Engineer: This site on limonene-1,2-epoxide hydrolase from Actinomycetota mixes hydrophobic side chains with charged residues and exposed loop backbone. How can a minibinder cover the greasy parts while giving the polar groups partners in place of water?

The target: MASASDNEQLVRDMLSAWERRDSRFILEHLTEDAVYHAVPLRPVIGKAALTPWVTSFEDVAPGRLEVRNQVAGGDVVMNERTDHITIEGTEVSLAICAVFEIEEGRIRAWREYFDLAGLRASLP

The starting binder: EMTERQRELRERILELVEKLRKKGNVGMAAFMSSVMEDDDMTEDELVFILIILLIAYDSAQSQ

Predicted structure:
Amino acid sequence: MASASDNEQLVRDMLSAWERRDSRFILEHLTEDAVYHAVPLRPVIGKAALTPWVTSFEDVAPGRLEVRNQVAGGDVVMNERTDHITIEGTEVSLAICAVFEIEEGRIRAWREYFDLAGLRASLP
Amino acid sequence: EMTERQRELRERILELVEKLRKKGNVGMAAFMSSVMEDDDMTEDELVFILIILLIAYDSAQSQ
């Protein structure tokens, strides 16, 4: 019974859960075969592989995940956001375009597109 | 075969992992130690790991 409006809210709730470091909520809303893909890198396939990844952030400051635009259609949600993070004492703004594929109230695919080369240029 | 740049990134990553462990961020340190067992990572993957560790280290410094 999930609608595009329900799917939009799920994505907002997932981002809010990241900001709260609520790994239990995050993991509960991934399918068993979920794929996370930061597109410059290799994908992480399956909730089993994602579990240690997600939980490792429990002691890490999450930054602020500012959604600029979000649209949904069918089982797909897309957003444009700015992630405000601190690297070596400097606040950095990372622009991200993300695609979420949703299956019955759980995220099956989470792809993130961003400029890794720009981020790399900020490292010493 | 591992490039000089990849070797430099790996050394810096492993230094940060140990700093995190000493600061008590054992979850991230343990996870990234296991990730670094993969000898076949690209430079982009190593850069991304380094960035995550720098963010984690800043969090530990703020406490």

Analyst: It begins with its second and third helices against the site. All structures and outcomes here come from computation, not from experiment.

Engineer: Each trial mutates the running best binder. What about valine 47 to threonine, phenylalanine 48 to tyrosine, leucine 54 to phenylalanine and serine 59 to methionine?

Analyst: The design ranks worse. Tyr48 adds a hydrogen bond to target Tyr36, and Phe54 reaches target Leu123 and Pro124, but Met59 loses serine's hydrogen bond to the backbone of target Ala61. That loss may matter, though no mutation is isolated.

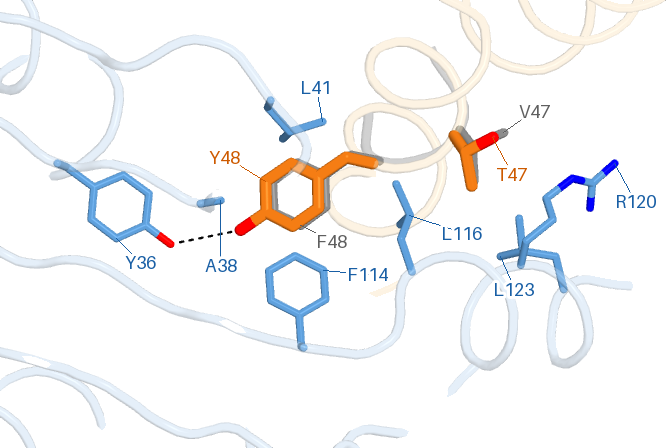
Phenylalanine 48 to tyrosine and valine 47 to threonine near target Tyr36 and Arg120, with old side chains gray, new ones orange and target residues blue. Throughout, dashed lines are the polar contacts of just the one model drawn; the text counts only contacts that most of the models share.

Engineer: Aspartate 38 to glutamate?

Analyst: Predicted affinity holds steady. The longer acid loses the salt bridge to target Arg42, but binder Asp40 forms one, perhaps compensating.

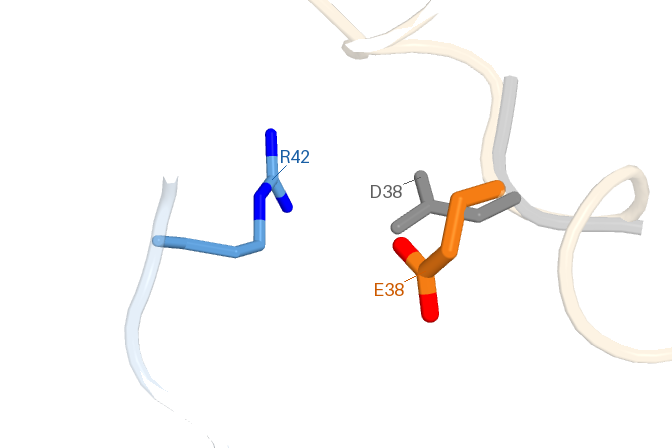
Aspartate 38 to glutamate, beside target Arg42.

Engineer: Glycine 27 to proline, in the second helix?

Analyst: It ranks about the same. Glycine only grazes target Ser56, and proline adds just a faint touch on target Asp59.

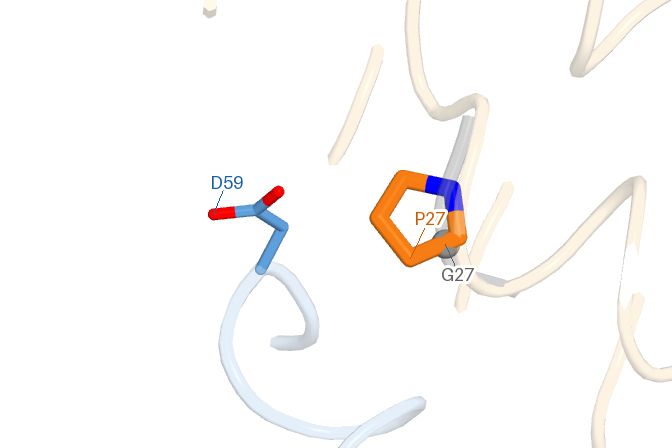
Glycine 27 to proline, near target Asp59.

Engineer: Methionine 32 to arginine with glutamate 45 to tyrosine?

Analyst: That is predicted to bind far worse. Glu45 had a salt bridge to target Arg42 and a hydrogen bond to its backbone, while Met32 lay near target Trp53. The mutant cannot be placed reliably, so its contacts are unknown.

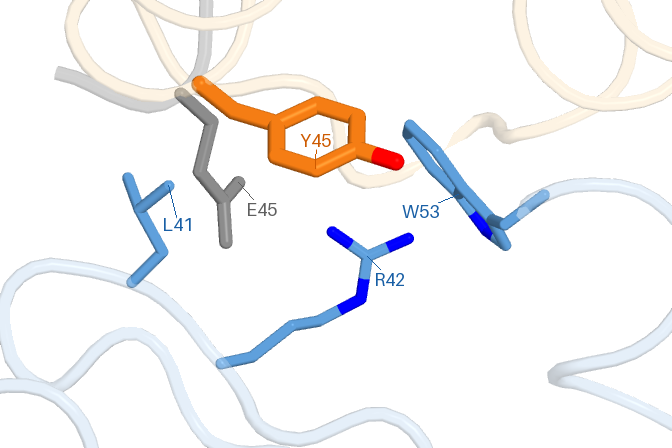
Glutamate 45 to tyrosine, with target Leu41, Arg42 and Trp53.

Engineer: Valine 47 to glutamine?

Analyst: The ranking hardly moves. Either side chain rests against target Arg120. Salt bridges from binder Arg12 to target Glu88 and binder Glu43 to target Arg120 disappear, suggesting that neither is essential.

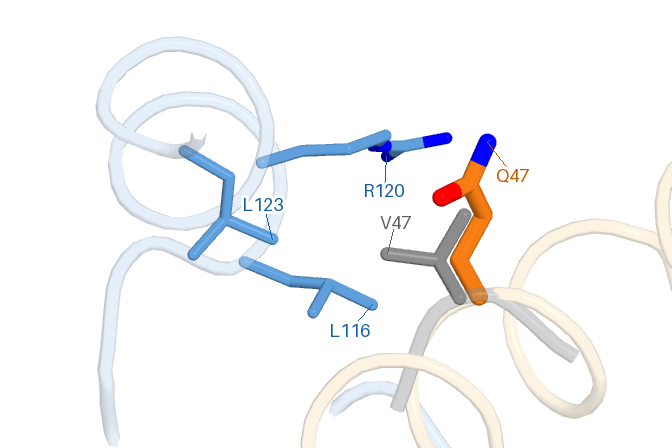
Valine 47 to glutamine, near target Leu116 and Arg120.

Engineer: Arginine 12 to tyrosine, phenylalanine 31 to tyrosine, aspartate 38 to glutamine and serine 59 to tryptophan?

Analyst: They come out level by the score. Binder positions 12 and 38 lose salt bridges and 59 its hydrogen bond, while Tyr31 preserves the ring's packing. New links, including binder Asn25 to the backbone of target Asp59 and binder Asp40 to target Arg42, may offset the losses.

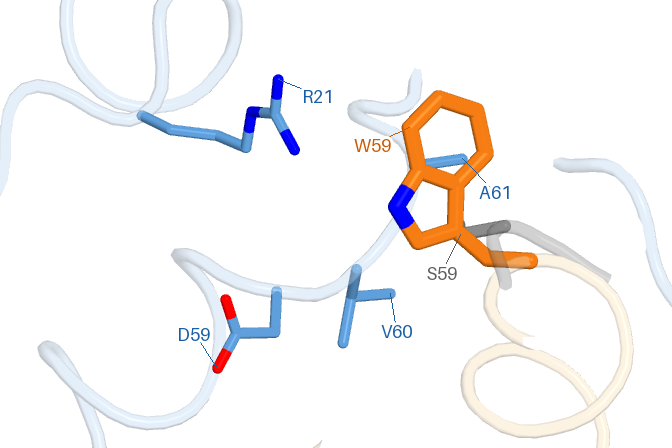
Serine 59 to tryptophan, by target Asp59, Val60 and Ala61.

Engineer: Phenylalanine 31 to isoleucine?

Analyst: Predicted binding is similar. Isoleucine keeps target Pro52 and Trp53 covered but lets go of Ser56, and binder Val35 now meets that tryptophan. An aromatic ring seems optional here.

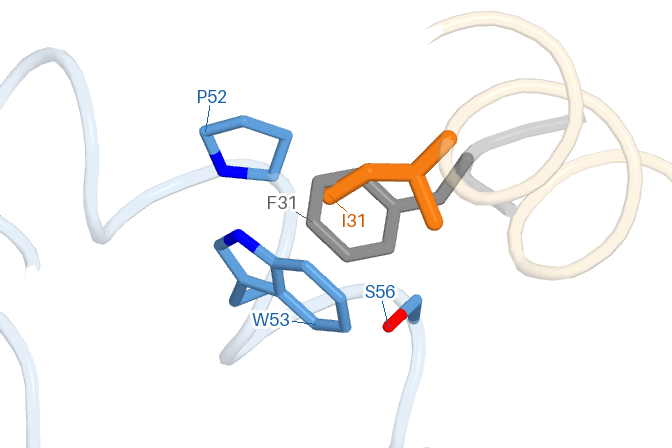
Phenylalanine 31 to isoleucine, with target Pro52, Trp53 and Ser56.

Engineer: Glycine 27 to lysine?

Analyst: Predicted affinity rises, and this replaces the start as the running best. Where glycine offered almost nothing, lysine lies against target Ser56, forms a salt bridge with target Glu58 and hydrogen-bonds through its backbone to target Asp59. Binder Asn25 and Val26 also bond to that aspartate. A long, positive side chain plausibly suits this acidic stretch in a way proline cannot.

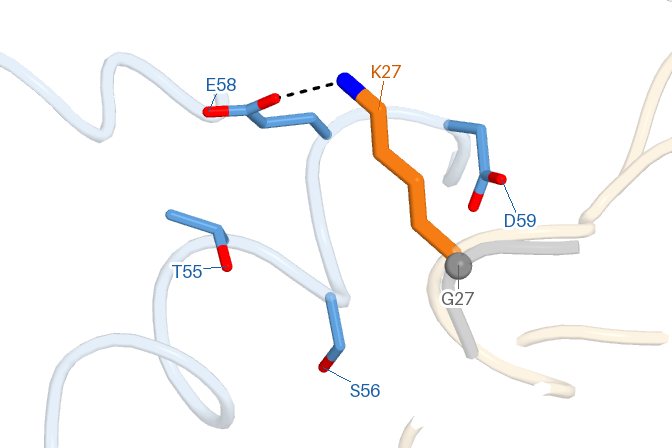
Glycine 27 to lysine, beside target Ser56, Glu58 and Asp59.

Engineer: Methionine 41 to leucine and phenylalanine 48 to tyrosine?

Analyst: The result ranks alongside the Lys27 design. Leucine, like methionine, only brushes target Arg42, and either ring contacts target Leu41 and Phe114.

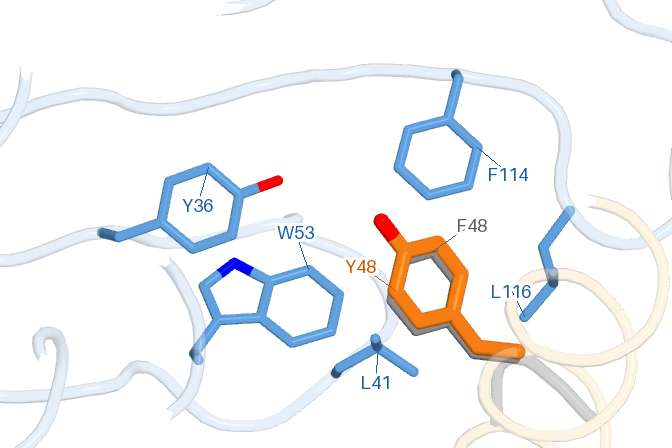
Phenylalanine 48 to tyrosine, near target Leu41 and Phe114.

Engineer: Valine 26 to isoleucine, aspartate 38 to proline, glutamate 43 to isoleucine and isoleucine 51 to valine?

Analyst: The modelled interaction gets much weaker. Binder position 26 loses its backbone bond to target Asp59, and positions 38 and 43 their salt bridges to target Arg42 and Arg120. Val51 still meets target Leu119 and Leu123. Each bridge is dispensable in earlier trials, so the cause may be cumulative loss or proline's constraint on the loop.

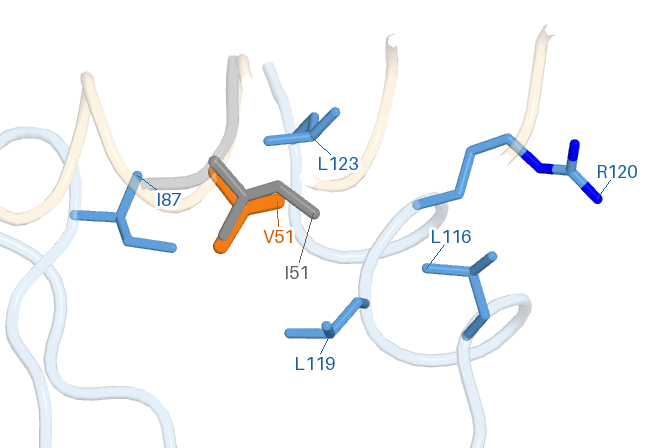
Isoleucine 51 to valine, by target Leu119 and Leu123.

Engineer: Leucine 9 to isoleucine, valine 26 to leucine, methionine 32 to arginine and glutamate 45 to lysine?

Analyst: Predicted affinity falls sharply, and no trustworthy arrangement emerges. Lysine puts a positive charge where Glu45 paired with target Arg42, which could repel it. However, both designs that cannot be placed also carry Arg32, so the cause remains ambiguous.

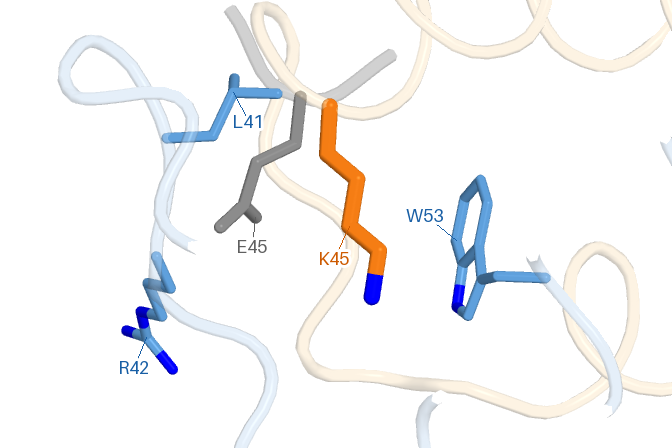
Glutamate 45 to lysine, with target Leu41, Arg42 and Trp53.

Engineer: Aspartate 38 to tyrosine and glutamate 45 to valine?

Analyst: This is inferior by the score. Both salt bridges to target Arg42 vanish, along with the bond to its backbone, and valine scarcely reaches target Leu41. Since binder position 38 tolerates other replacements, losing Glu45 is the likelier cause.

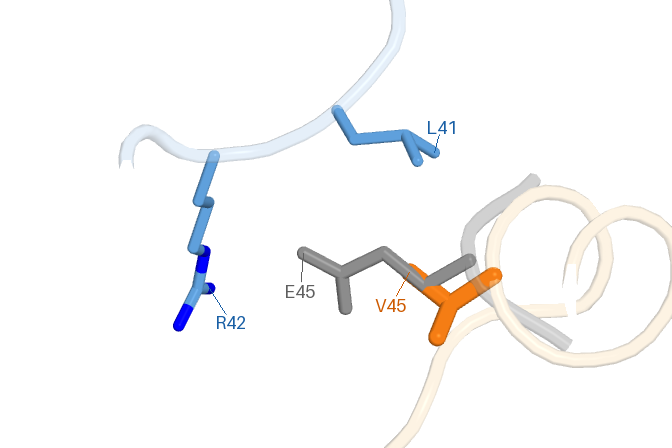
Glutamate 45 to valine, near target Leu41 and Arg42.

Engineer: Arginine 5 to valine, asparagine 25 to glycine, phenylalanine 31 to tyrosine and isoleucine 55 to asparagine?

Analyst: The design ranks better, and all four join the running best. Val5 removes a positive charge near target Arg120. Asn55 retains the contact with target Ile85 and adds a hydrogen bond to the backbone of target Thr86. Gly25 gives up a bond to target Asp59, while Tyr31 packs as before. Less repulsion and the new bond could both help, but their effects are not separated.

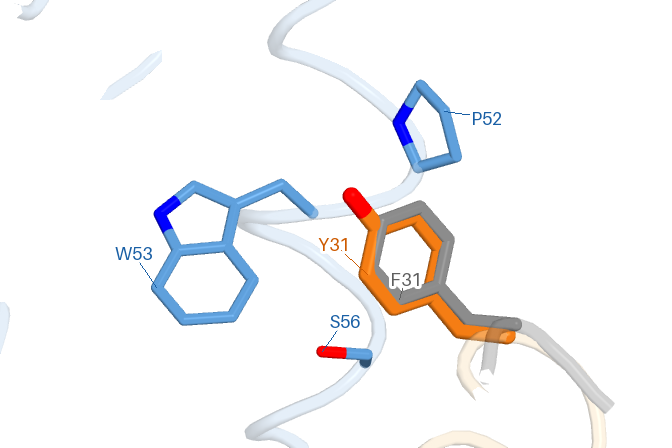
Phenylalanine 31 to tyrosine, against target Pro52, Trp53 and Ser56.

Engineer: What does phenylalanine 48 to tyrosine do alone?

Analyst: Predicted affinity is essentially unchanged. The ring still sits against target Leu41 and Phe114, and the hydroxyl finds no steady partner.

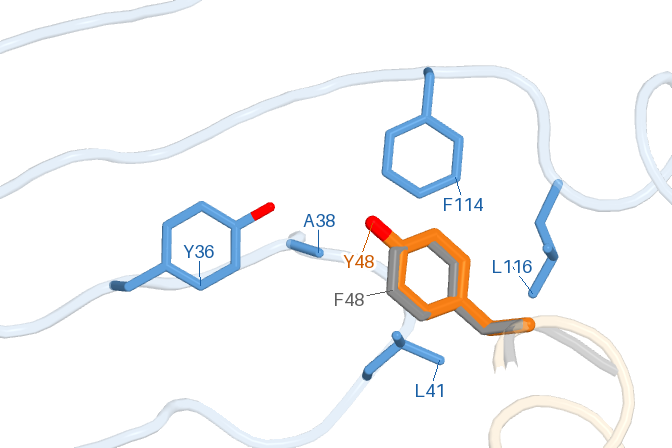
Phenylalanine 48 to tyrosine, among target Tyr36, Leu41 and Phe114.

Engineer: Aspartate 38 to asparagine, isoleucine 52 to threonine, leucine 54 to lysine and asparagine 55 to valine?

Analyst: It roughly ties with the running best. Lys54 gains a salt bridge to target Glu88 as Asn38 loses one to target Arg42. Val55 trades the bond to target Thr86 for contact with target Ile87, and Thr52 still meets target Trp53. These exchanges may cancel.

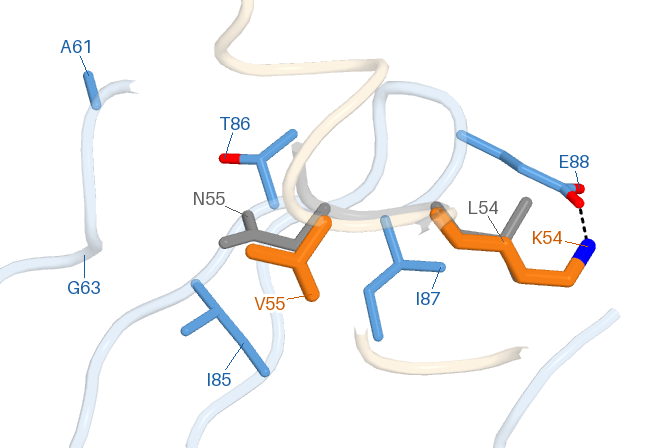
Asparagine 55 to valine and leucine 54 to lysine, along target Ile85, Thr86, Ile87 and Glu88.

Engineer: Alanine 56 to valine?

Analyst: The modelled interaction is about as strong. Both residues touch target Val60, and contacts gained by binder Leu54 and Asn55 bring no evident benefit.

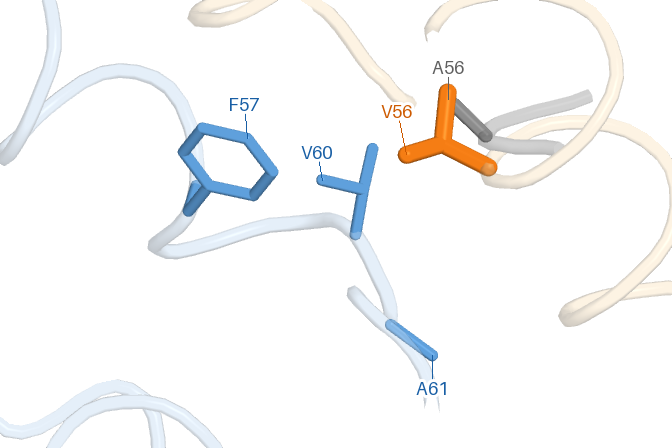
Alanine 56 to valine, near target Phe57, Val60 and Ala61.

Engineer: Tyrosine 31 to leucine and alanine 60 to valine?

Analyst: The pair is predicted to bind better, and both are kept. Leucine retains tyrosine's contacts with target Pro52, Trp53 and Ser56, while binder Met32 and Val35 settle against the tryptophan. Binder Val60 only skims the target, where alanine had no steady contact. The smaller leucine may let its helix fit more closely, though neither mutation is tested alone.

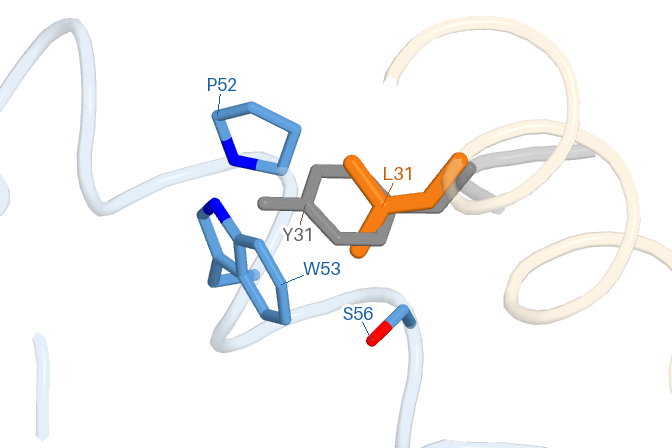
Tyrosine 31 to leucine, against target Pro52, Trp53 and Ser56.

Engineer: Which design is best overall?

Analyst: That one, which ranks far better than the start. It carries Val5, Gly25, Lys27, Leu31, Asn55 and Val60.

Its sequence: EMTEVQRELRERILELVEKLRKKGGVKMAALMSSVMEDDDMTEDELVFILIILLNAYDSVQSQ

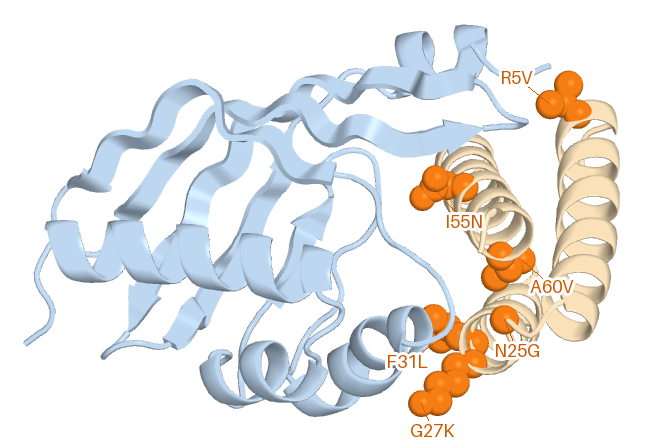
The final complex, with the target pale blue, the binder pale orange and side chains that differ from the start as orange spheres.

Engineer: So what does this target want from a binder?

Analyst: The predictions favor lysine at binder position 27, facing target Glu58 and Asp59, the only gain traced to a single mutation. They also favor keeping Glu45 opposite target Arg42.

Hydrophobic side chains carry much of the remaining interface: binder Met28 on target Phe57 and Val60, binder Leu31, Met32 and Val35 around target Trp53, binder Phe48 on target Leu41 and Phe114, and binder Ile51 on target Leu119 and Leu123. Binder Asn55, Asp58 and Ser59 supply polar partners for target backbone, although valine at 55 is tolerated in combination. A neutral residue at binder position 5 may help near target Arg120.

Tyrosine at binder position 48 or extra bulk at 56 offers no predicted gain. The predictions argue against replacing Glu45, especially alongside arginine at 32, and against stripping several polar contacts without compensation.